Edits to a minibinder against a bacterial DUF2442 domain-containing protein

The binder covers a surface of the target, a bacterial DUF2442 domain-containing protein, that is built largely from loops, with contributions from helices and strands. Aromatic and aliphatic side chains form a hydrophobic patch there, and acidic residues and exposed backbone groups lie nearby.

Target sequence: MPGKTATQEHRPAGVTGAAPWRVRTVNVLPDYRLAVTCNDGTNGIVDMSALVISTDAGIFAALKDVQLFRWVNIELDAITWPNGADLDPAWAHEEIGKNKTWSVPD

Starting design, a minibinder of 83 residues: HLSLEELRELVRRYEKGSPLSPRRLVRIMLENGFSIERIEFDPEENSYVIVFVNREGEEPERIELRVSPESLERIIEEFILNQ

Folding the sequences together gives this model.
Amino acid sequence: MPGKTATQEHRPAGVTGAAPWRVRTVNVLPDYRLAVTCNDGTNGIVDMSALVISTDAGIFAALKDVQLFRWVNIELDAITWPNGADLDPAWAHEEIGKNKTWSVPD
Amino acid sequence: HLSLEELRELVRRYEKGSPLSPRRLVRIMLENGFSIERIEFDPEENSYVIVFVNREGEEPERIELRVSPESLERIIEEFILNQ
């Protein structure tokens, strides 16, 4: 009768690593774009130009003001602005990984 | 501070494909007087419905937010990590 099989061969921890889609860096580019890197090294461009000029931009409408747009930061691993807007980091990660540029829909 | 109408509009836009993170939308609801009453699974739509309630007025006000299983998983992961 085998006793309990140890799973101590290197991986006892339970929770594995940080989520790869988490945003690590963001830098502002011209024309309402952002250069973004994620925890797993995925990097690319987030292009918000269509969204911010949309007549139905909602919470994102204020970002048409370039000064506010440039105050982008990372909060809880997501691209965030002071007015409370953010971008879904898993969606950004998927699109940048797939297409290098996420043209954020309006 | 957002009105009830503005909160309902945020939810509607999110469900139509807004790029707002589901965690941010949940946080906005909580910051505007709502709490999570329950989370229900809808097998026909393969989705979860988060039911928010605000009891500050004479009658409770409720807003339902439909999210994919993937989005709910991320909301729960963030909530657990923020304990």
């Amino acid at each position: 009768m085998p006793g309990k099989t140890a799973t101590q061969e290197h991986r006892p921890a339970g929770v594995t690593g940080a989520a790869p889609w988490r945003v690590r860096t963001v830098n502002v580019l011209p024309d309402y774009r952002l250069a973004v890197t994620c925890n797993d090294g995925t990097n690319g461009i987030v292009d918000m130009s269509a969204l911010v000029i949309s007549t139905d931009a909602g919470i994102f409408a204020a970002l048409k003001d370039v000064q506010l747009f440039r105050w982008v930061n990372i909060e809880l691993d997501a691209i965030t602005w002071p007015n409370g807007a953010d971008l879904d980091p898993a969606w950004a990660h998927e699109e940048i990984g797939k297409n290098k540029t996420w043209s954020v829909p309006d | 501070h957002l009105s009830l109408e503005e909160l309902r509009e945020l939810v509607r836009r999110y469900e139509k494909g807004s790029p707002l993170s589901p965690r941010r939308l949940v946080r906005i609801m909580l910051e505007n007087g709502f709490s999570i009453e329950r989370i229900e699974f809808d097998p026909e739509e393969n989705s979860y419905v988060i039911v928010f309630v605000n009891r500050e007025g004479e009658e409770p006000e409720r807003i339902e937010l439909r999210v994919s299983p993937e989005s709910l998983e991320r909301i729960i992961e963030e909530f657990i990590l923020n304990q």

All structures and binding outcomes described here are computed predictions rather than measurements.

In the starting model, a binder loop lies across this surface. Its P19 rests against target F60, L87, W91, W102 and V104 and forms a main-chain hydrogen bond with target D88, while its L20 and S21 meet target A85 and D86, respectively. From the binder's second helix, R23 bonds to the backbone of target L76, and R24 pairs with target E75 and D86. In the first helix, binder R13 forms a salt bridge with target D56, which also lies near the like-charged binder E9. Each variant is made from and compared with the working design, the best so far, which is initially the starting design.

The R74D variant's engagement with the target likely fades. Binder R74, in the third helix, lies against target W21, and the aspartate keeps that contact. The contacts therefore do not explain the decline, although a short, acidic side chain may suit a tryptophan ring less well than arginine does.

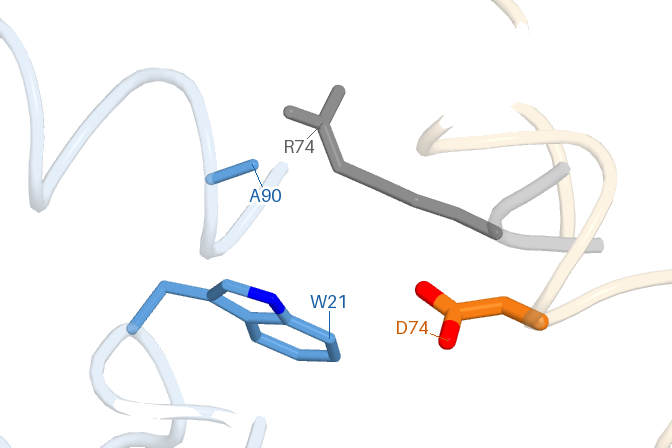
Binder edit R74D beside target W21 and A90, with the old side chain in gray, the new one in orange and target residues in blue. The close-ups each come from a single predicted structure, whose polar contacts are dashed; only those that persist from model to model count as bonds in the text.

V51Y seems to hurt predicted binding. This position is in the binder's second strand, and neither valine nor tyrosine makes a lasting contact with the target. Any effect is presumably indirect, perhaps because the larger ring disturbs the binder's own packing.

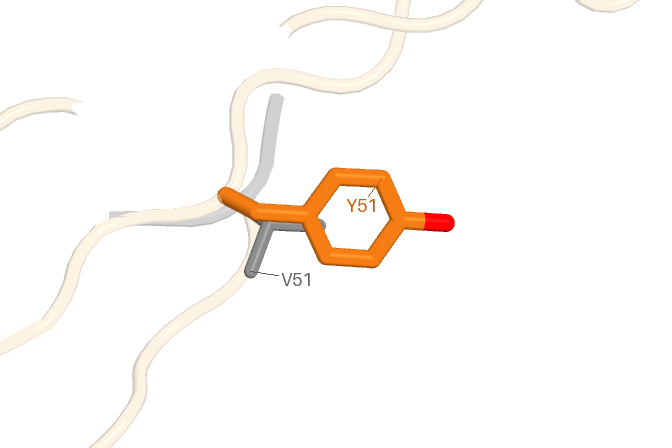
Binder edit V51Y, with no target residue near enough to be drawn.

L20H is predicted to leave the design a weaker binder. The loop leucine sits against target A85, whereas with histidine the model cannot place the binder reliably. A polar ring may be a poor substitute for leucine against the methyl group of alanine.

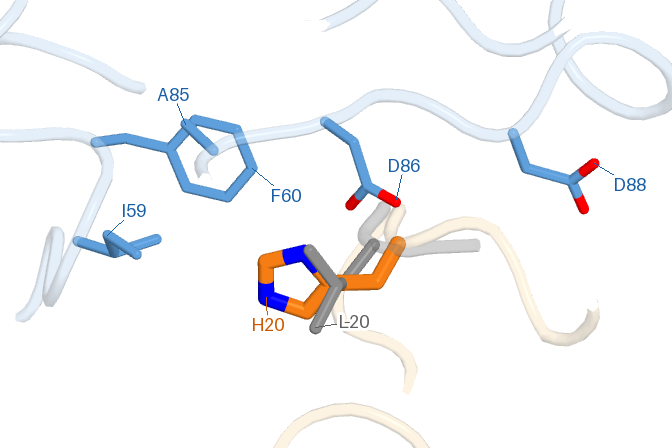
Binder edit L20H among target I59, F60, A85, D86 and D88.

With R24L, computed engagement with the target falls sharply. Binder R24 forms salt bridges with target E75 and D86 and a hydrogen bond to the backbone of target G84. Leucine offers neither the charge nor the side-chain donors for these interactions, which probably explains why the variant has no dependable bound position.

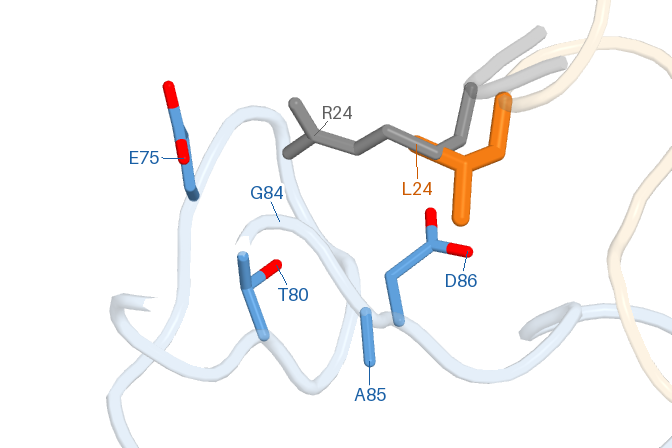
Binder edit R24L, overlaid on the earlier design's pose, near target E75, G84 and D86.

Together, L20V and R74M seem to hurt predicted binding badly. The original binder residues touch target A85 and W21, respectively, and without them the arrangement of the complex is uncertain. Valine shortens the loop side chain and methionine removes a positive charge, but their effects cannot be separated.

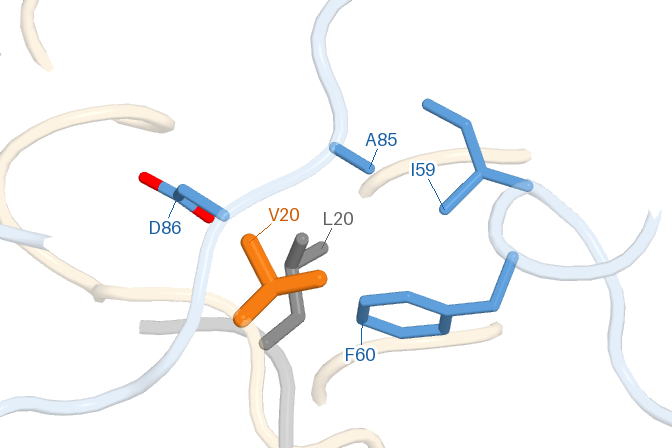
Binder edit L20V with target I59, F60, A85 and D86.

R74I is expected to give a much weaker binder. Arginine lies along target W21, while the isoleucine variant cannot be docked with confidence. Taken with the aspartate result, this suggests that the position benefits from arginine's reach or charge, and that hydrophobicity alone does not suffice.

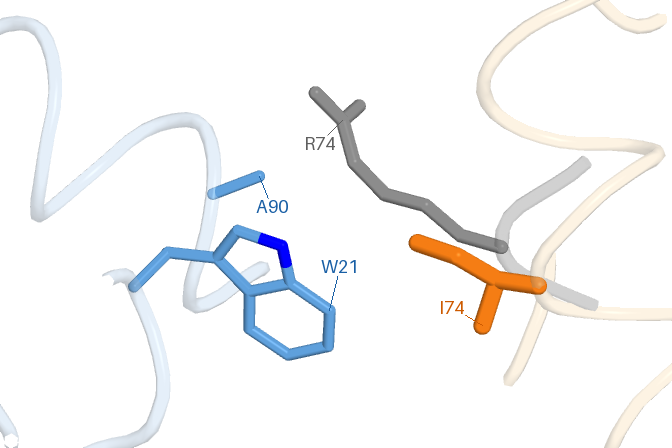
Binder edit R74I, overlaid on the earlier design's pose, beside target W21 and A90.

When V51Y and R74D are combined, modelled engagement fades. Binder Y51 still has no stable partner on the target, while binder D74 forms a salt bridge with target R22 in place of arginine's contact with target W21. The new charge pair does not rescue edits that are each unfavorable alone.

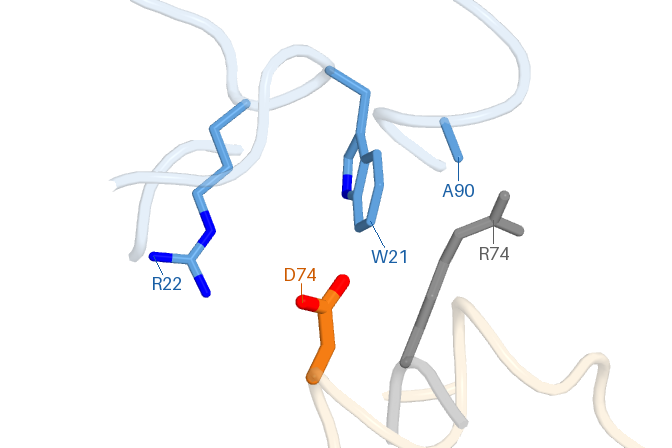
Binder edit R74D with target W21, R22 and A90.

The pairing of L20Y and R24M appears to do great harm to predicted binding. The model no longer settles on a placement, where binder L20 had met target A85 and binder R24 had engaged target E75, G84 and D86. Methionine is long but uncharged, and tyrosine may crowd the loop, so either could contribute.

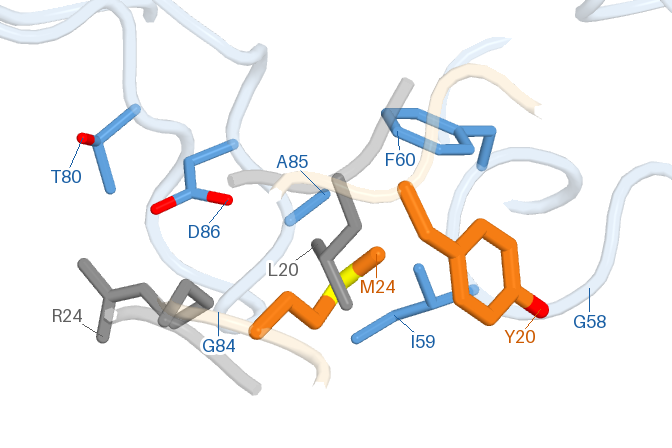
Binder edits R24M and L20Y near target I59, F60, G84, A85 and D86.

S21M leaves a far weaker binder in the prediction. Binder S21 hydrogen-bonds to target D86 through both backbone and side chain, and it sits close against target D88. The methionine variant has no well-defined bound state, plausibly because it loses the hydroxyl and adds bulk where the chains approach closely.

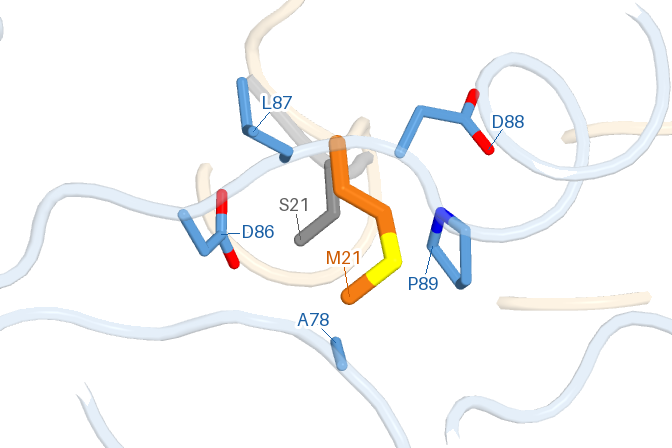
Binder edit S21M with target A78, D86, L87, D88 and P89.

With S18L and S71R, predicted engagement intensifies greatly. In the binder loop, S18 only grazes target F60 and W91, whereas leucine settles against F60. Position 71, in the third helix, makes no persistent target contact as either serine or arginine. Elsewhere, binder R12 gains a salt bridge with target D56, and binder P19 reaches target L51. In this model, binder R74 also pairs with target D88, and binder L20 lies against target F60. This comparison alone cannot assign the gain to either edit. Both are carried forward into the working design.

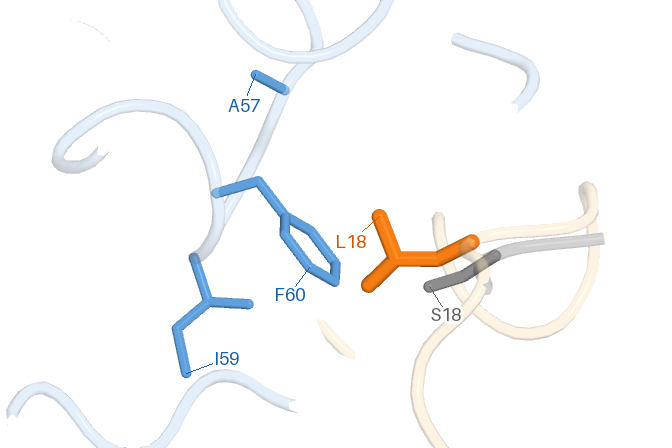
Binder edit S18L beside target A57, I59 and F60.

R74P seems to hurt computed binding severely. Binder R74 gives up its salt bridge with target D88, and the proline rests on target W21. Binder R71 takes over the pairing with D88 and binder R23 gains one with target D86, but binder E9 and R12 lose their contacts with target D56. Proline may distort the third helix and shift the binder, at a cost that the new salt bridges do not repay.

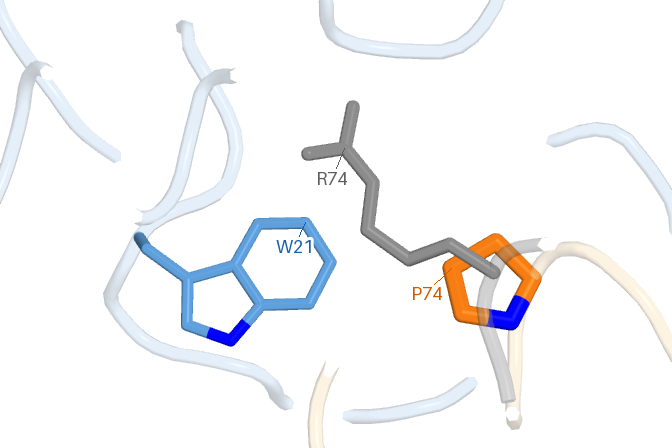
Binder edit R74P near target W21, with the old binder overlaid on the new pose.

R12K is predicted to leave an about equally good binder. The first-helix arginine forms a salt bridge with target D56, while lysine holds no regular contact. That bridge appears dispensable, perhaps because binder R13 can serve the same aspartate. The working design keeps R12.

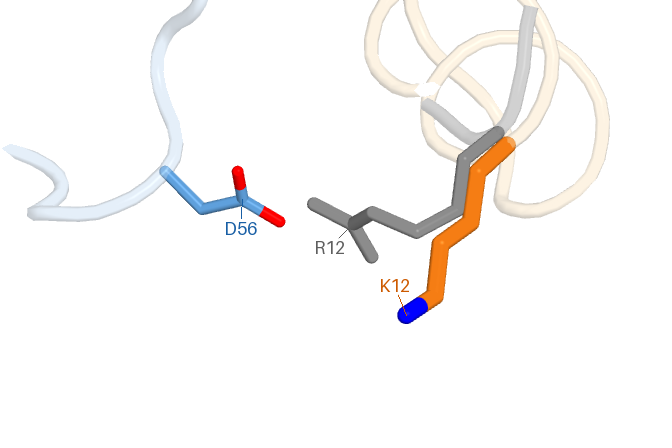
Binder edit R12K beside target D56.

For the variant carrying E70K and R74P, engagement likely fades a great deal. Binder E70 has no consistent target partner, and the lysine only brushes target A90 and E94. Proline again exchanges the bridge to target D88 for contact with target W21, and binder R71 again pairs with D88. Binder R12 loses target D56, and binder R23 comes near the like-charged target R22. The result resembles that of R74P alone, with no sign that the lysine compensates.

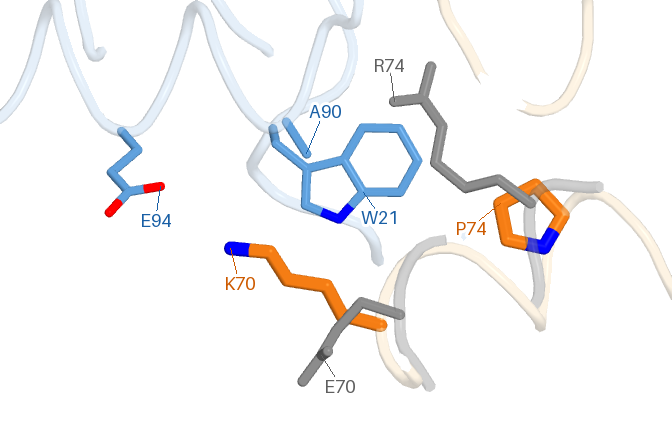
Binder edits R74P and E70K near target W21, A90 and E94, with the old binder overlaid on the new pose.

L20Q looks very damaging to predicted binding. In the working design, binder L20 lies against the ring of target F60, and with glutamine the binder's position becomes uncertain. The side chains are similar in size, so the polar amide is probably ill-suited to this hydrophobic contact.

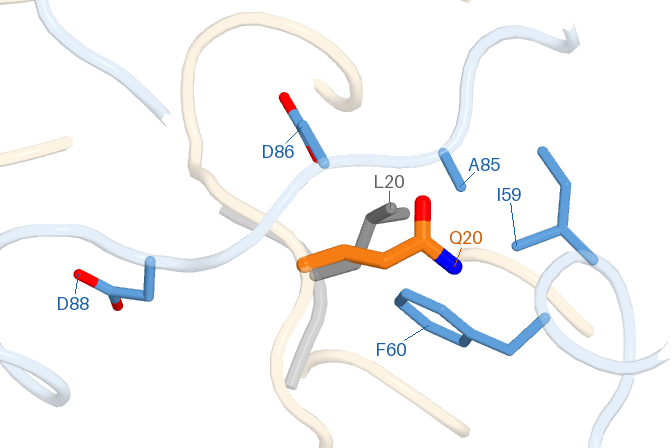
Binder edit L20Q among target I59, F60, A85, D86 and D88.

E9D with L18R is expected to leave a much weaker binder. Aspartate retains the negative charge that binder E9 holds near target D56, while arginine puts a long, charged side chain where binder L18 meets target F60. No reliable complex emerges. A charge beside the hydrophobic patch is a plausible cause, but neither edit is tested alone.

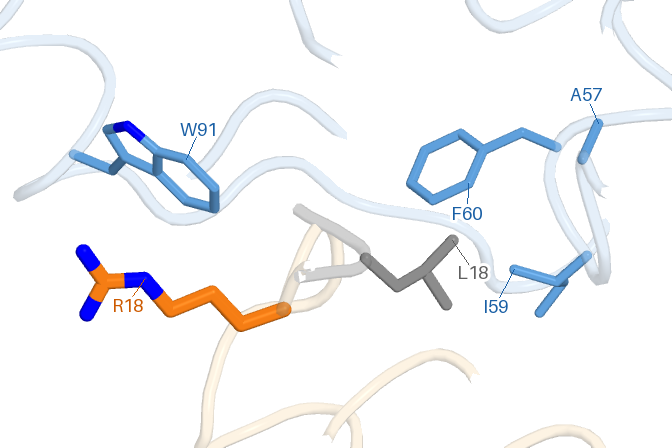
Binder edit L18R, overlaid on the earlier design's pose, near target A57, I59, F60 and W91.

With R24L and R74K, modelled engagement drops steeply. Binder L24 touches target A85 and D86 but lacks arginine's salt bridge to target E75 and its hydrogen bond to target G84. Binder K74 only skims target A90 and does not keep the bridge to target D88, despite its charge. R24L was already very unfavorable in the starting design, so the lysine's share is unclear.

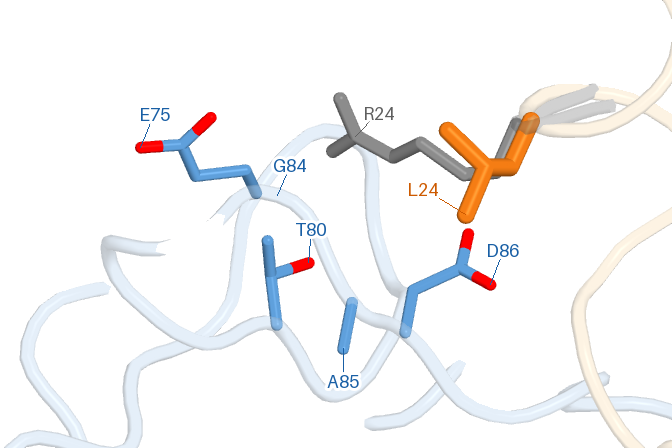
Binder edit R24L with target E75, T80, G84, A85 and D86.

L20P appears to hurt predicted binding greatly. The leucine that meets target F60 is removed, and the model finds no convincing placement. Proline reaches less far and, directly after binder P19, may force the loop out of the shape that fits the target.

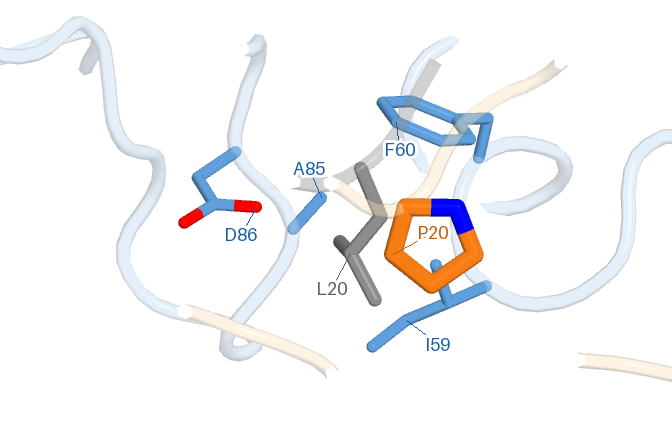
Binder edit L20P beside target I59, F60, A85 and D86.

L18S is predicted to leave the design a stronger binder. Restoring serine trades leucine's contact with target F60 for a glancing approach to F60 and W91. Meanwhile, binder R13 comes to rest against target G58, and binder K16 gains a salt bridge with target D56. The smaller residue may let the first helix sit closer to that target loop. The edit is carried forward, so the working design now differs from the start only by S71R, which identifies that edit as the source of the earlier gain.

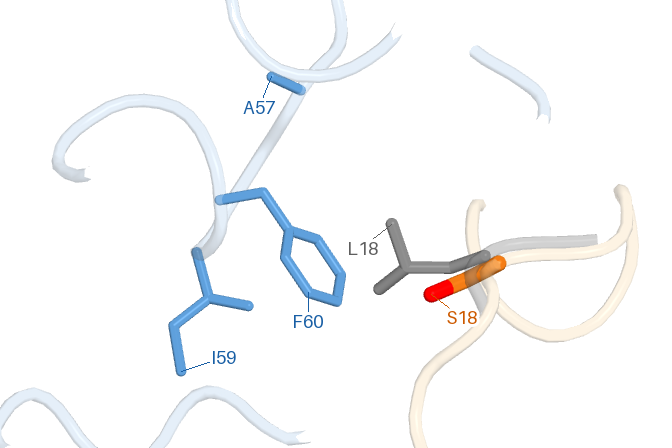
Binder edit L18S beside target A57, I59 and F60.

When R74P is made in this working design, engagement likely fades sharply. The salt bridge to target D88 again gives way to proline's contact with target W21. Binder R71 pairs with D88 and binder L20 touches target A85, but binder R12 and K16 lose target D56, and binder R13 leaves target G58. These distant losses suggest that proline in the third helix alters the seating of the whole binder. The edit is not kept.

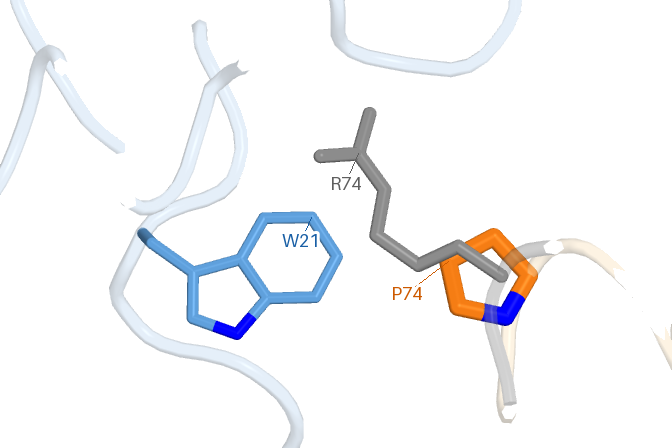
Binder edit R74P beside target W21, with the old binder superposed on the new pose.

The best design overall is the starting sequence with the single edit S71R: HLSLEELRELVRRYEKGSPLSPRRLVRIMLENGFSIERIEFDPEENSYVIVFVNREGEEPERIELRVSPERLERIIEEFILNQ

It is predicted to bind far better than the start, and its interface is modelled with confidence. Binder R71 has no steady target partner, so direct contacts do not explain its benefit. It may act through general attraction to the acidic surface, or by favoring a pose in which binder R74 reaches target D88.

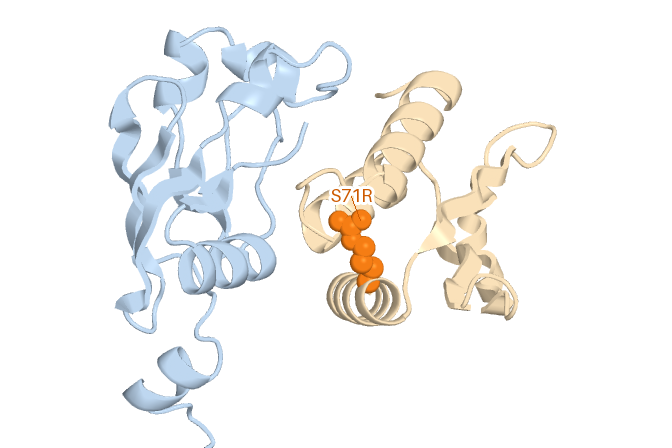
The whole final complex, with the target in pale blue, the binder in pale orange and the side chain that differs from the start, binder R71, as orange spheres.

Against this target, the predictions favor a closely fitted loop flanked by positive charge. In the binder loop, P19 covers the hydrophobic patch, although no edit tests it. Position 20 favors leucine against target F60, and position 21 favors a small hydrogen-bonding serine at target D86. At position 18, serine does better than leucine despite making less contact. Around the loop, the models favor arginine at binder position 24 for target E75 and G84, at position 74 for target D88, and at position 71 for an apparently indirect benefit. Binder R23 holds the backbone of target L76, and binder R12, R13 and K16 gather around target D56, with lysine tolerated at position 12. The predictions disfavor polar residues or proline at binder position 20, methionine at 21, loss of the positive charge at 24, tyrosine at 51, and aspartate, isoleucine or proline at 74.